Designing a minibinder against a DUF4439 domain protein

The target is a DUF4439 domain-containing protein from Micrococcales, and the starting design is a 65-residue minibinder. All structures and outcomes here are computed, not measured in a lab.

Target sequence: MPTFEDPIADADELGQAARGLAYATRHIESPQDTYEVLGSLHQALSGVQQSLRQLSAWHARHAQFAATDDGNREAGQEHAVKASAWLTIAASSTEEVLQVVMKAQSENGRIAWQPDRHITTSPSTLTALPEALSQREAALNPDPPASSSDTTGRSGLSR

Starting design: SSSLLSSSKLRTAKKLLKVMEEILENNGGSGSSDEAERIINSFKEIMSDRGFSDDEIDEVMKFLS

A model of the two together, with the target as the first chain:
Amino acid sequence: MPTFEDPIADADELGQAARGLAYATRHIESPQDTYEVLGSLHQALSGVQQSLRQLSAWHARHAQFAATDDGNREAGQEHAVKASAWLTIAASSTEEVLQVVMKAQSENGRIAWQPDRHITTSPSTLTALPEALSQREAALNPDPPASSSDTTGRSGLSR
Amino acid sequence: SSSLLSSSKLRTAKKLLKVMEEILENNGGSGSSDEAERIINSFKEIMSDRGFSDDEIDEVMKFLS
């Protein structure tokens, strides 16, 4: 649950969710989910970008109040200025990532995932296999896309 | 013309200039030449570390004058 008021708690929750997503995307079983996952990832990166911009602005506004632990105000200001500059660069880099992810999602949205044309291959059917393979090799769409060729008009797409 | 800078570097440089100007304004930057110089040099250092060449940094600094 986002707190909207505790940046440490919200940053920690973000980090845990990102780790979970990294594990969940190792084995995609429903290729239809990939469009929505890319969209949600883009939205998460947009929030991260805004946070980087706001943290940069915060350091810029508060640079005059900075000091080091030993009270050196000149060095503390320099640290705040440099932190602000790096956070600006980080936000600019994130913009490039956002644009590329959006291009990937655009390409993804044009894919019609085909079902596995190979229905079943059981050991008990090996003697008939040459005939079935000849027909399937002529059709040649056996890729393991985690998708179906079903249209999105079916009522079971949203889960 | 700013043909020395890629489109991406130019966008980053403009945002860095806005942040640098805000810092200079917040610190009363029009009158404190030593403080302003340190702030500007800090930004040049970061641009150099990010991979801006000296010529690109000089081009960016022209937007301040």

The binder lays two helices against a helical face of the target. From the first, Leu16, Val19 and Ile23 cover a patch formed by the target's Ala60, Val81, Ala85, Thr88 and Ile89. From the second, Ile39, Phe43 and Ile46 line the stretch from the target's Val81 to Trp86. Around them, the binder's Arg38 and Glu45 form salt bridges with the target's Glu74 and Lys82. Each trial changes the best design so far, called the template.

Trial 1. The first swap is Asp49 to Met, on the binder's second helix, where the aspartate rests against the target's Trp86. The variant is predicted to perform on par with the template, which stays as it is. Methionine leans on the same tryptophan and finds no other partner, so a greasier side chain seems to offer little here.

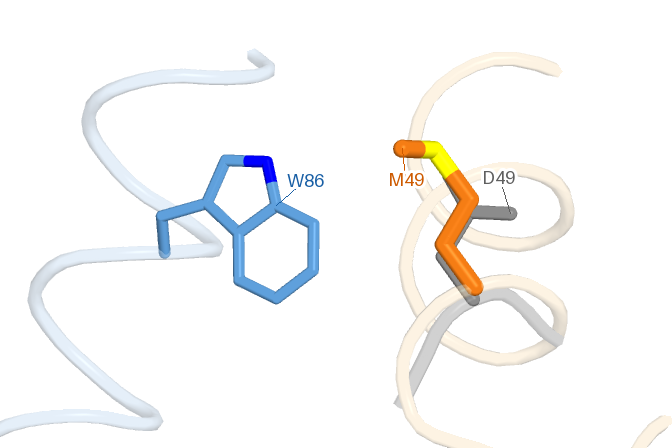
Asp49 to Met beside Trp86, with the old side chain in gray, the new one in orange and target residues in blue. These views use one predicted model apiece and draw its polar contacts as dashes; a bond that most other predictions lack is treated as absent in the text.

Trial 2. Leu16 to Lys changes a first-helix residue that nestles among the target's Ala85, Thr88 and Ile89. The variant is modelled as a compromised binder and is dropped. It cannot be placed reliably on the target, so its contacts are unknown. Plausibly, this largely nonpolar patch needs leucine's branched hydrocarbon and has nothing to offset a buried charge.

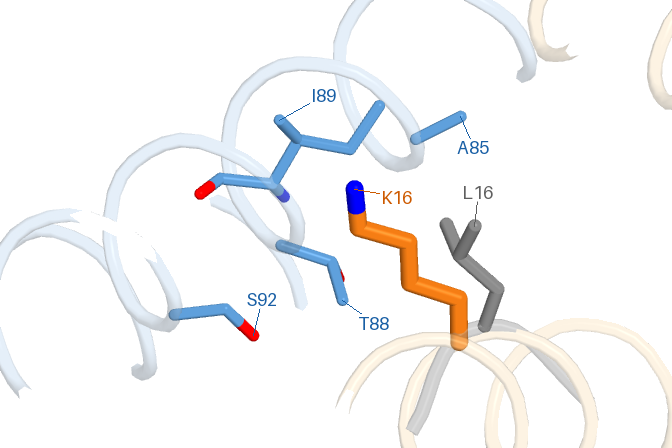
Leu16 to Lys, overlaid on the earlier pose, with the target's Ala85, Thr88, Ile89 and Ser92.

Trial 3. Ile46 to Trp alters the second helix where it meets the target's Lys82, Ala85 and Trp86. Predicted affinity is lost, and the template keeps its isoleucine. The variant has no dependable bound arrangement to inspect. Tryptophan is hydrophobic too, so the likely problem is size: its rigid double ring may not fit between the helices.

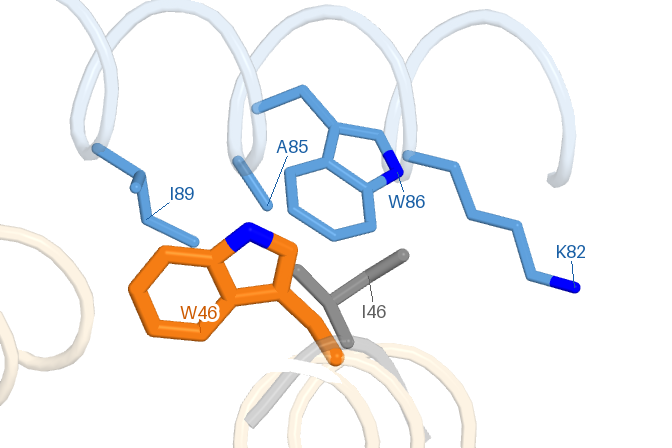
Ile46 to Trp, overlaid on the earlier pose, with the target's Lys82, Ala85, Trp86 and Ile89.

Trial 4. Next comes Arg50 to Tyr, at the end of the second helix. The arginine lies across the target's Trp86 and Ile89 and hydrogen bonds to its Ser93. The model expects binding to rise, and the variant becomes the template. Tyrosine keeps the packing on Trp86 and Ile89 without the hydrogen bond. Elsewhere, the binder's Thr12 settles against Ile89, while its Ser8 lets go of the target's Glu96. An aromatic ring probably suits these two hydrophobic neighbors better than a flexible, charged chain.

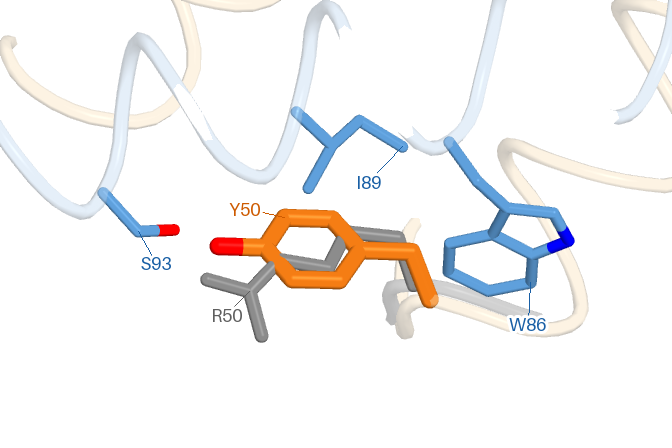
Arg50 to Tyr, with the target's Trp86, Ile89 and Ser93.

Trial 5. Two swaps arrive together, Leu16 to Ala and Arg38 to Lys. The leucine sits on the target's Ala85, Thr88 and Ile89, and the arginine forms the salt bridge with its Glu74. The modelled complex seems far more loosely bound, and neither swap is kept. No trustworthy placement emerges. Alanine could leave a hollow where leucine was, whereas lysine preserves the charge, but this trial alone cannot separate their effects.

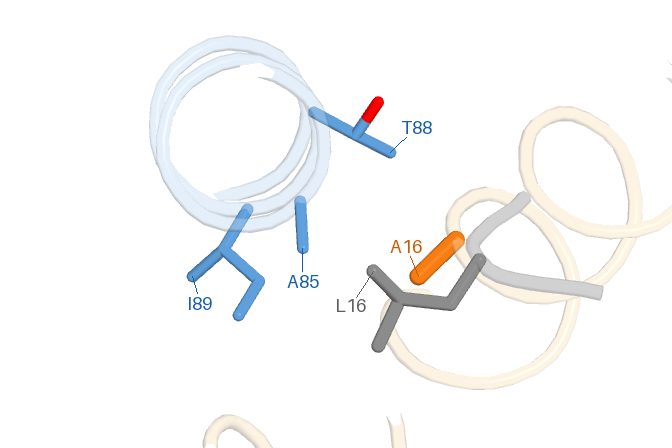
Leu16 to Ala, with the target's Ala85, Thr88 and Ile89.

Trial 6. Lys15 to Asp reverses a charge on the first helix, where the lysine sits close to the target's Arg53, also positive. The variant is predicted to perform better than the template and replaces it. Aspartate only grazes the target's Thr88 and Ser92. The binder's Arg11 now rests on the target's Glu95, and its Thr12 stops packing on Ser92. With so little direct contact from the new residue, relief of charge repulsion is the likeliest explanation.

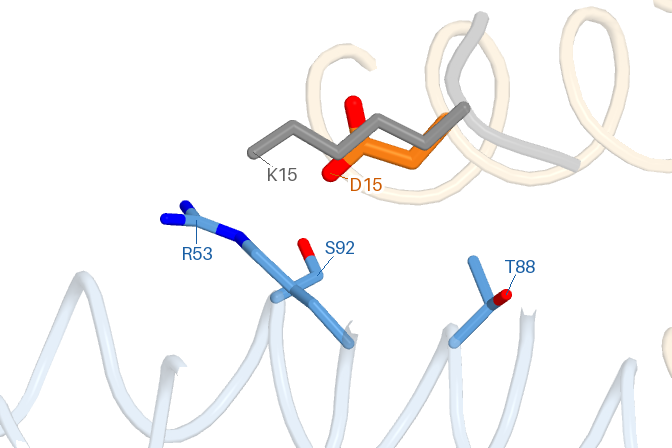
Lys15 to Asp, with the target's Arg53, Thr88 and Ser92.

Trial 7. Asn27 to Leu changes a first-helix residue that just brushes the target's Gln64 and Gln77. In the prediction, the variant behaves as a binder equivalent to the template, and it is set aside. Leucine makes only glancing contact with Gln77. The position is probably too peripheral for a hydrophobic side chain to bury much surface.

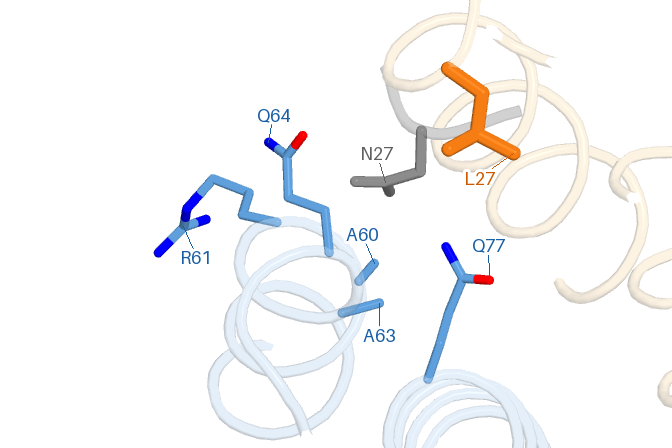
Asn27 to Leu, with the target's Ala60, Arg61, Ala63, Gln64 and Gln77.

Trial 8. Phe43 to Arg replaces a ring in the middle of the second helix that presses on the target's Val81 and Ala85. A great deal of predicted affinity is lost, so phenylalanine stays. The model finds no convincing way to seat the variant. Those small nonpolar partners cannot compensate an arginine's charge, and losing the ring may also disturb the binder's own packing.

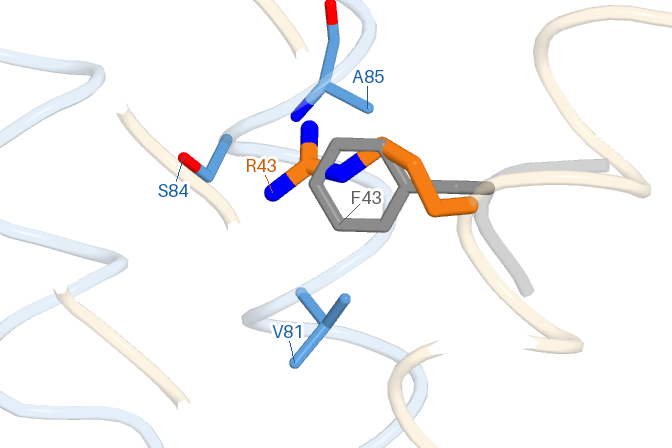
Phe43 to Arg, with the target's Val81, Ser84 and Ala85.

Trial 9. The swap is Tyr50 to Trp. In the current template, the tyrosine covers the target's Trp86 and Ile89 and also makes a hydrogen bond to its Ser93. The model expects binding to hold, and tyrosine remains. Tryptophan covers the same hydrophobic pair but lacks the bond. Together with trial 4, this suggests that an aromatic face matters more here than reaching Ser93.

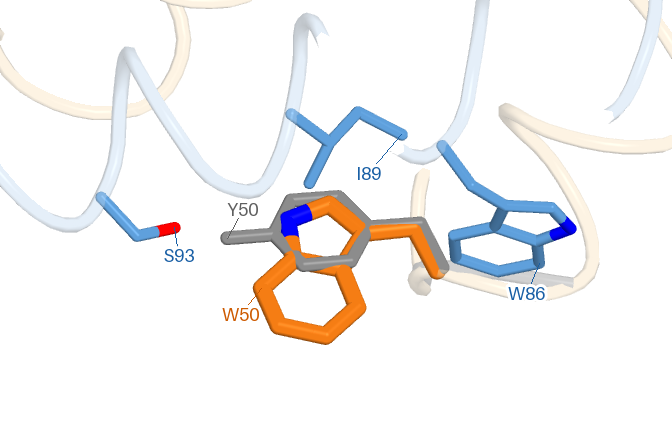
Tyr50 to Trp, with the target's Trp86, Ile89 and Ser93.

Trial 10. Arg38 to Leu changes the second-helix residue that lies against the target's Glu74 and pairs with its charge. The predicted complex seems more loosely bound, and the swap is discarded. Leucine rests on the target's Gln77 and Glu78 instead, and the salt bridge is gone. Hydrocarbon contact on this polar, acidic stretch appears to be a poor substitute for a complementary charge.

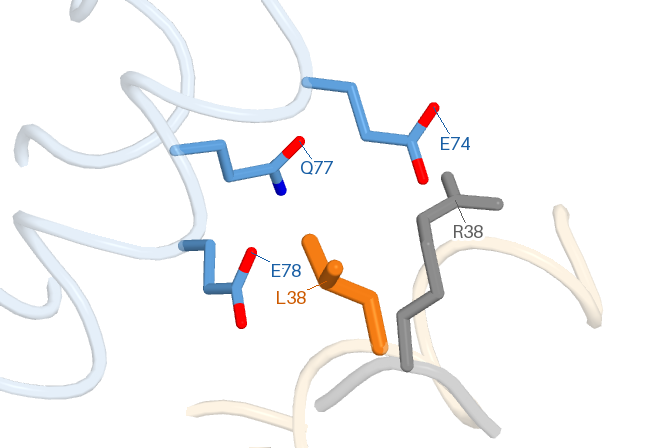
Arg38 to Leu, with the target's Glu74, Gln77 and Glu78.

Trial 11. Val19 to Thr exchanges a methyl group for a hydroxyl on the first helix, where valine touches the target's Thr88. The variant is computed to outperform the template and takes its place. Threonine packs against the target's Ser84 and hydrogen bonds to Thr88. It likely succeeds by keeping valine's shape while offering a polar partner to a spot lined with hydroxyls.

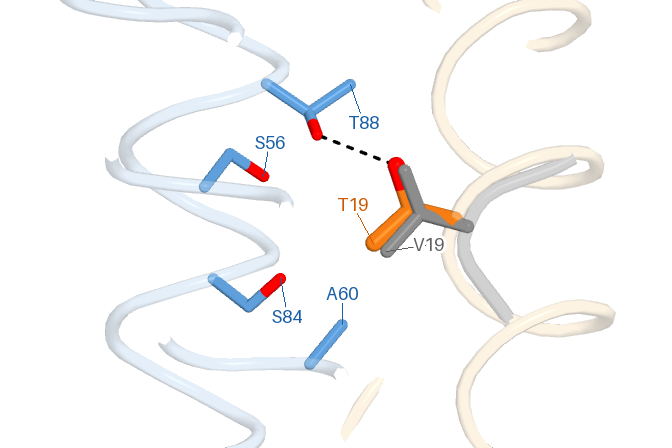
Val19 to Thr, with the target's Ser56, Ala60, Ser84 and Thr88.

Trial 12. Asn26 to Tyr falls late in the first helix, where the asparagine has a backbone hydrogen bond with the target's Gln64. The variant is modelled as the template's equal and is not carried forward. Tyrosine leans on the target's Arg61, and the bond to Gln64 disappears. One edge contact may simply be standing in for another.

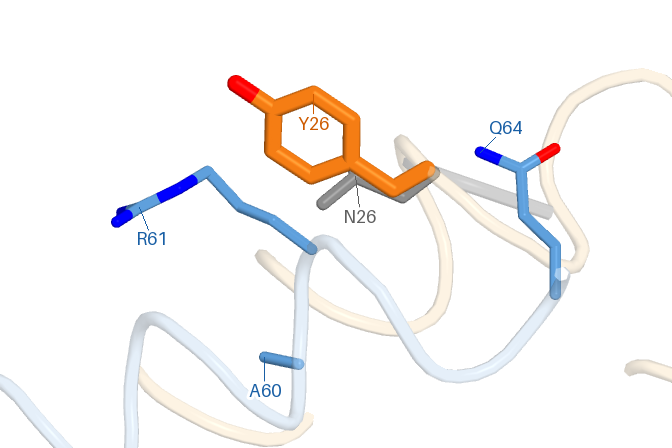
Asn26 to Tyr, with the target's Ala60, Arg61 and Gln64.

Trial 13. Thr12 to Ile and Ile46 to Val change one residue on each helix. The threonine hydrogen bonds to the target's Ser92 through side chain and backbone, and the isoleucine contacts its Lys82, Ala85 and Trp86. Predicted affinity is gained, and both swaps enter the template. Ile12 packs on the target's Ile89 and retains the backbone bond, while Val46 keeps the old partners. The binder's Asp15 now touches and hydrogen bonds to Ser92, and its Glu45 packs on Lys82. The helices may be seating more snugly, but neither swap can be credited alone.

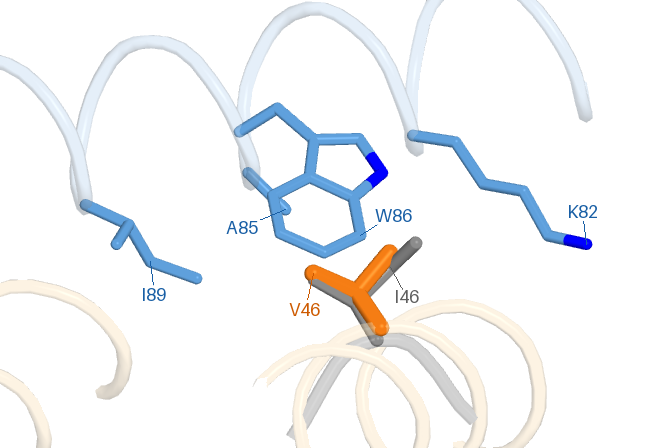
Ile46 to Val, with the target's Lys82, Ala85, Trp86 and Ile89.

Trial 14. Asn26 to Tyr returns, now with Ser42 to Ile on the second helix. The asparagine only skims the target's Ala60, Arg61 and Gln64 in this template, and the serine sits against its Lys82. The model expects binding to hold, so neither is adopted. Tyr26 again finds Arg61, and Ile42 spreads over the target's Glu78, Val81 and Lys82. However, the binder's Ile39 loses Val81 and its Glu45 stops packing on Lys82, so the changes may cancel.

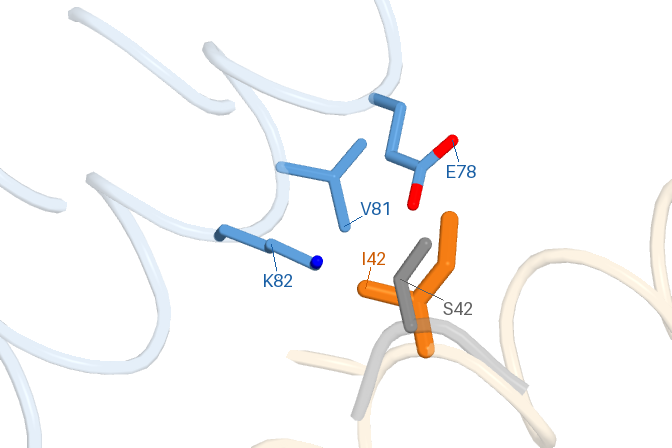
Ser42 to Ile, with the target's Glu78, Val81 and Lys82.

Trial 15. Asp49 to Glu lengthens the binder's acidic side chain beside the target's Trp86. The modelled complex seems just as tightly bound, and aspartate stays. Glutamate makes the same contact, as methionine does in trial 1, which suggests a tolerant position.

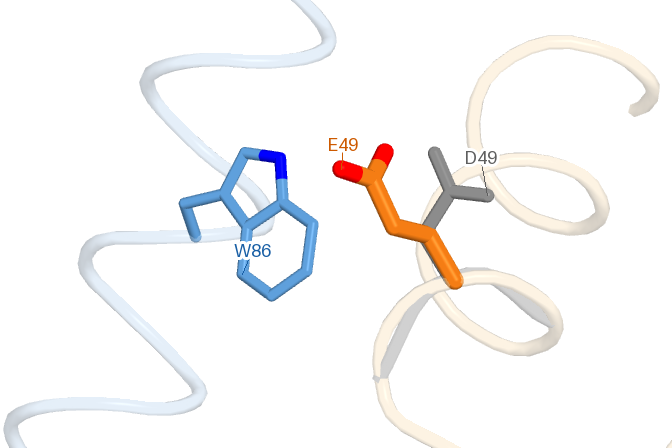
Asp49 to Glu, with the target's Trp86.

Trial 16. Arg38 to Lys is now tried alone, changing the binder's salt-bridge partner for the target's Glu74. The variant is predicted to perform on par with the template, which keeps its arginine. Lysine preserves both the packing and the salt bridge, so positive charge seems to be what counts. This also points to Leu16 to Ala as the main cause of the drop in trial 5, although the template has changed since then.

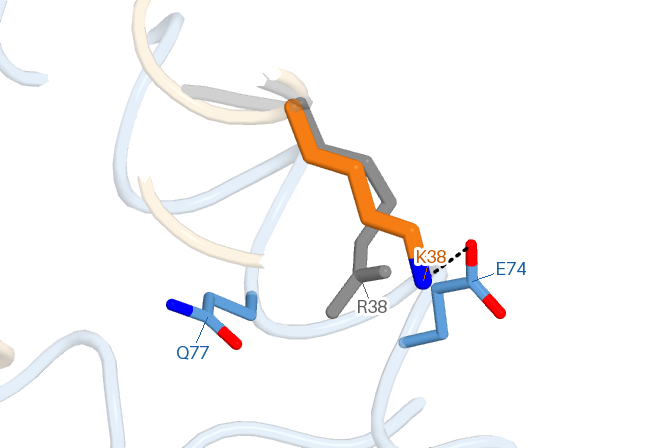
Arg38 to Lys, with the target's Glu74 and Gln77.

Trial 17. Glu35 to Asn and Ser42 to Gln both lie on the second helix. The glutamate touches and hydrogen bonds to the target's Gln77, and the serine contacts its Lys82. The variant is predicted to bind about as well as the template, and both swaps are left behind. Asn35 has no consistent partner, Gln42 reaches the target's Glu78 as well as Lys82, and the binder's Ile39 slips off Val81. Either the lost contacts matter little or the new one makes up for them.

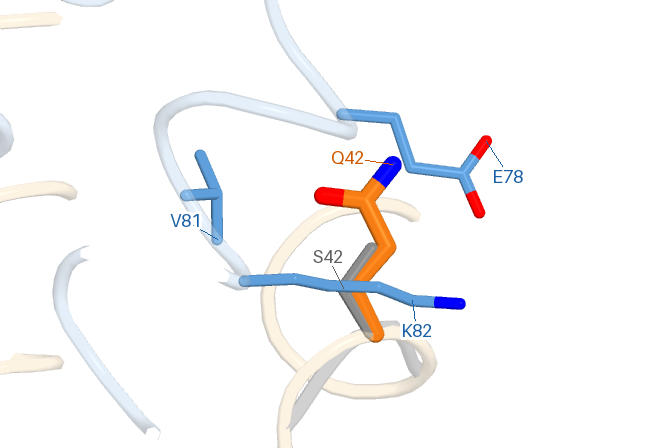
Ser42 to Gln, with the old binder overlaid on the new pose and the target's Glu78, Val81 and Lys82 shown.

The best design overall comes from trial 13 and carries Thr12 to Ile, Lys15 to Asp, Val19 to Thr, Ile46 to Val and Arg50 to Tyr. It is predicted to bind far better than the start, and its interface is modelled with confidence.

Final design: SSSLLSSSKLRIAKDLLKTMEEILENNGGSGSSDEAERIINSFKEVMSDYGFSDDEIDEVMKFLS

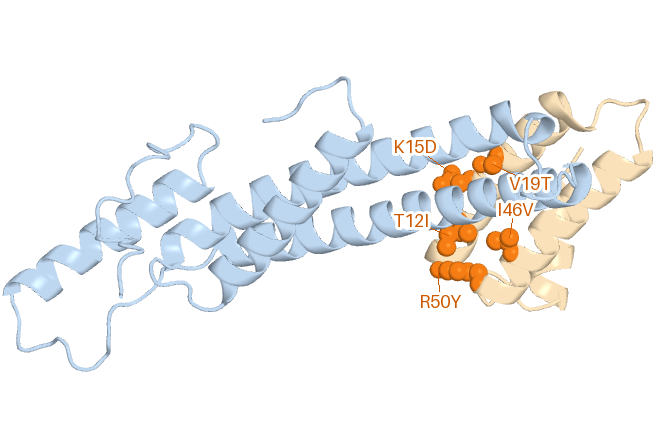
The final complex, with the target in pale blue, the binder in pale orange and side chains that differ from the start as orange spheres.

The predictions favor a well-fitted hydrophobic center over the target's Val81, Ala85, Trp86 and Ile89. On the binder, that means Leu16, Phe43, a compact branched residue at 46 and an aromatic ring at 50. Ile12, Ile23 and Ile39 extend this surface, though none is tested alone.

Around that center, the predictions favor matched polar chemistry: threonine at binder position 19 for the target's Thr88, aspartate at 15 near its Arg53 and Ser92, and arginine or lysine at 38 for its Glu74. Binder positions 26, 27, 35, 42 and 49 appear tolerant of the swaps tried. The things to avoid are a positive charge at 15, 16 or 43, a very small residue at 16, a bulky ring at 46, and the loss of the positive charge at 38.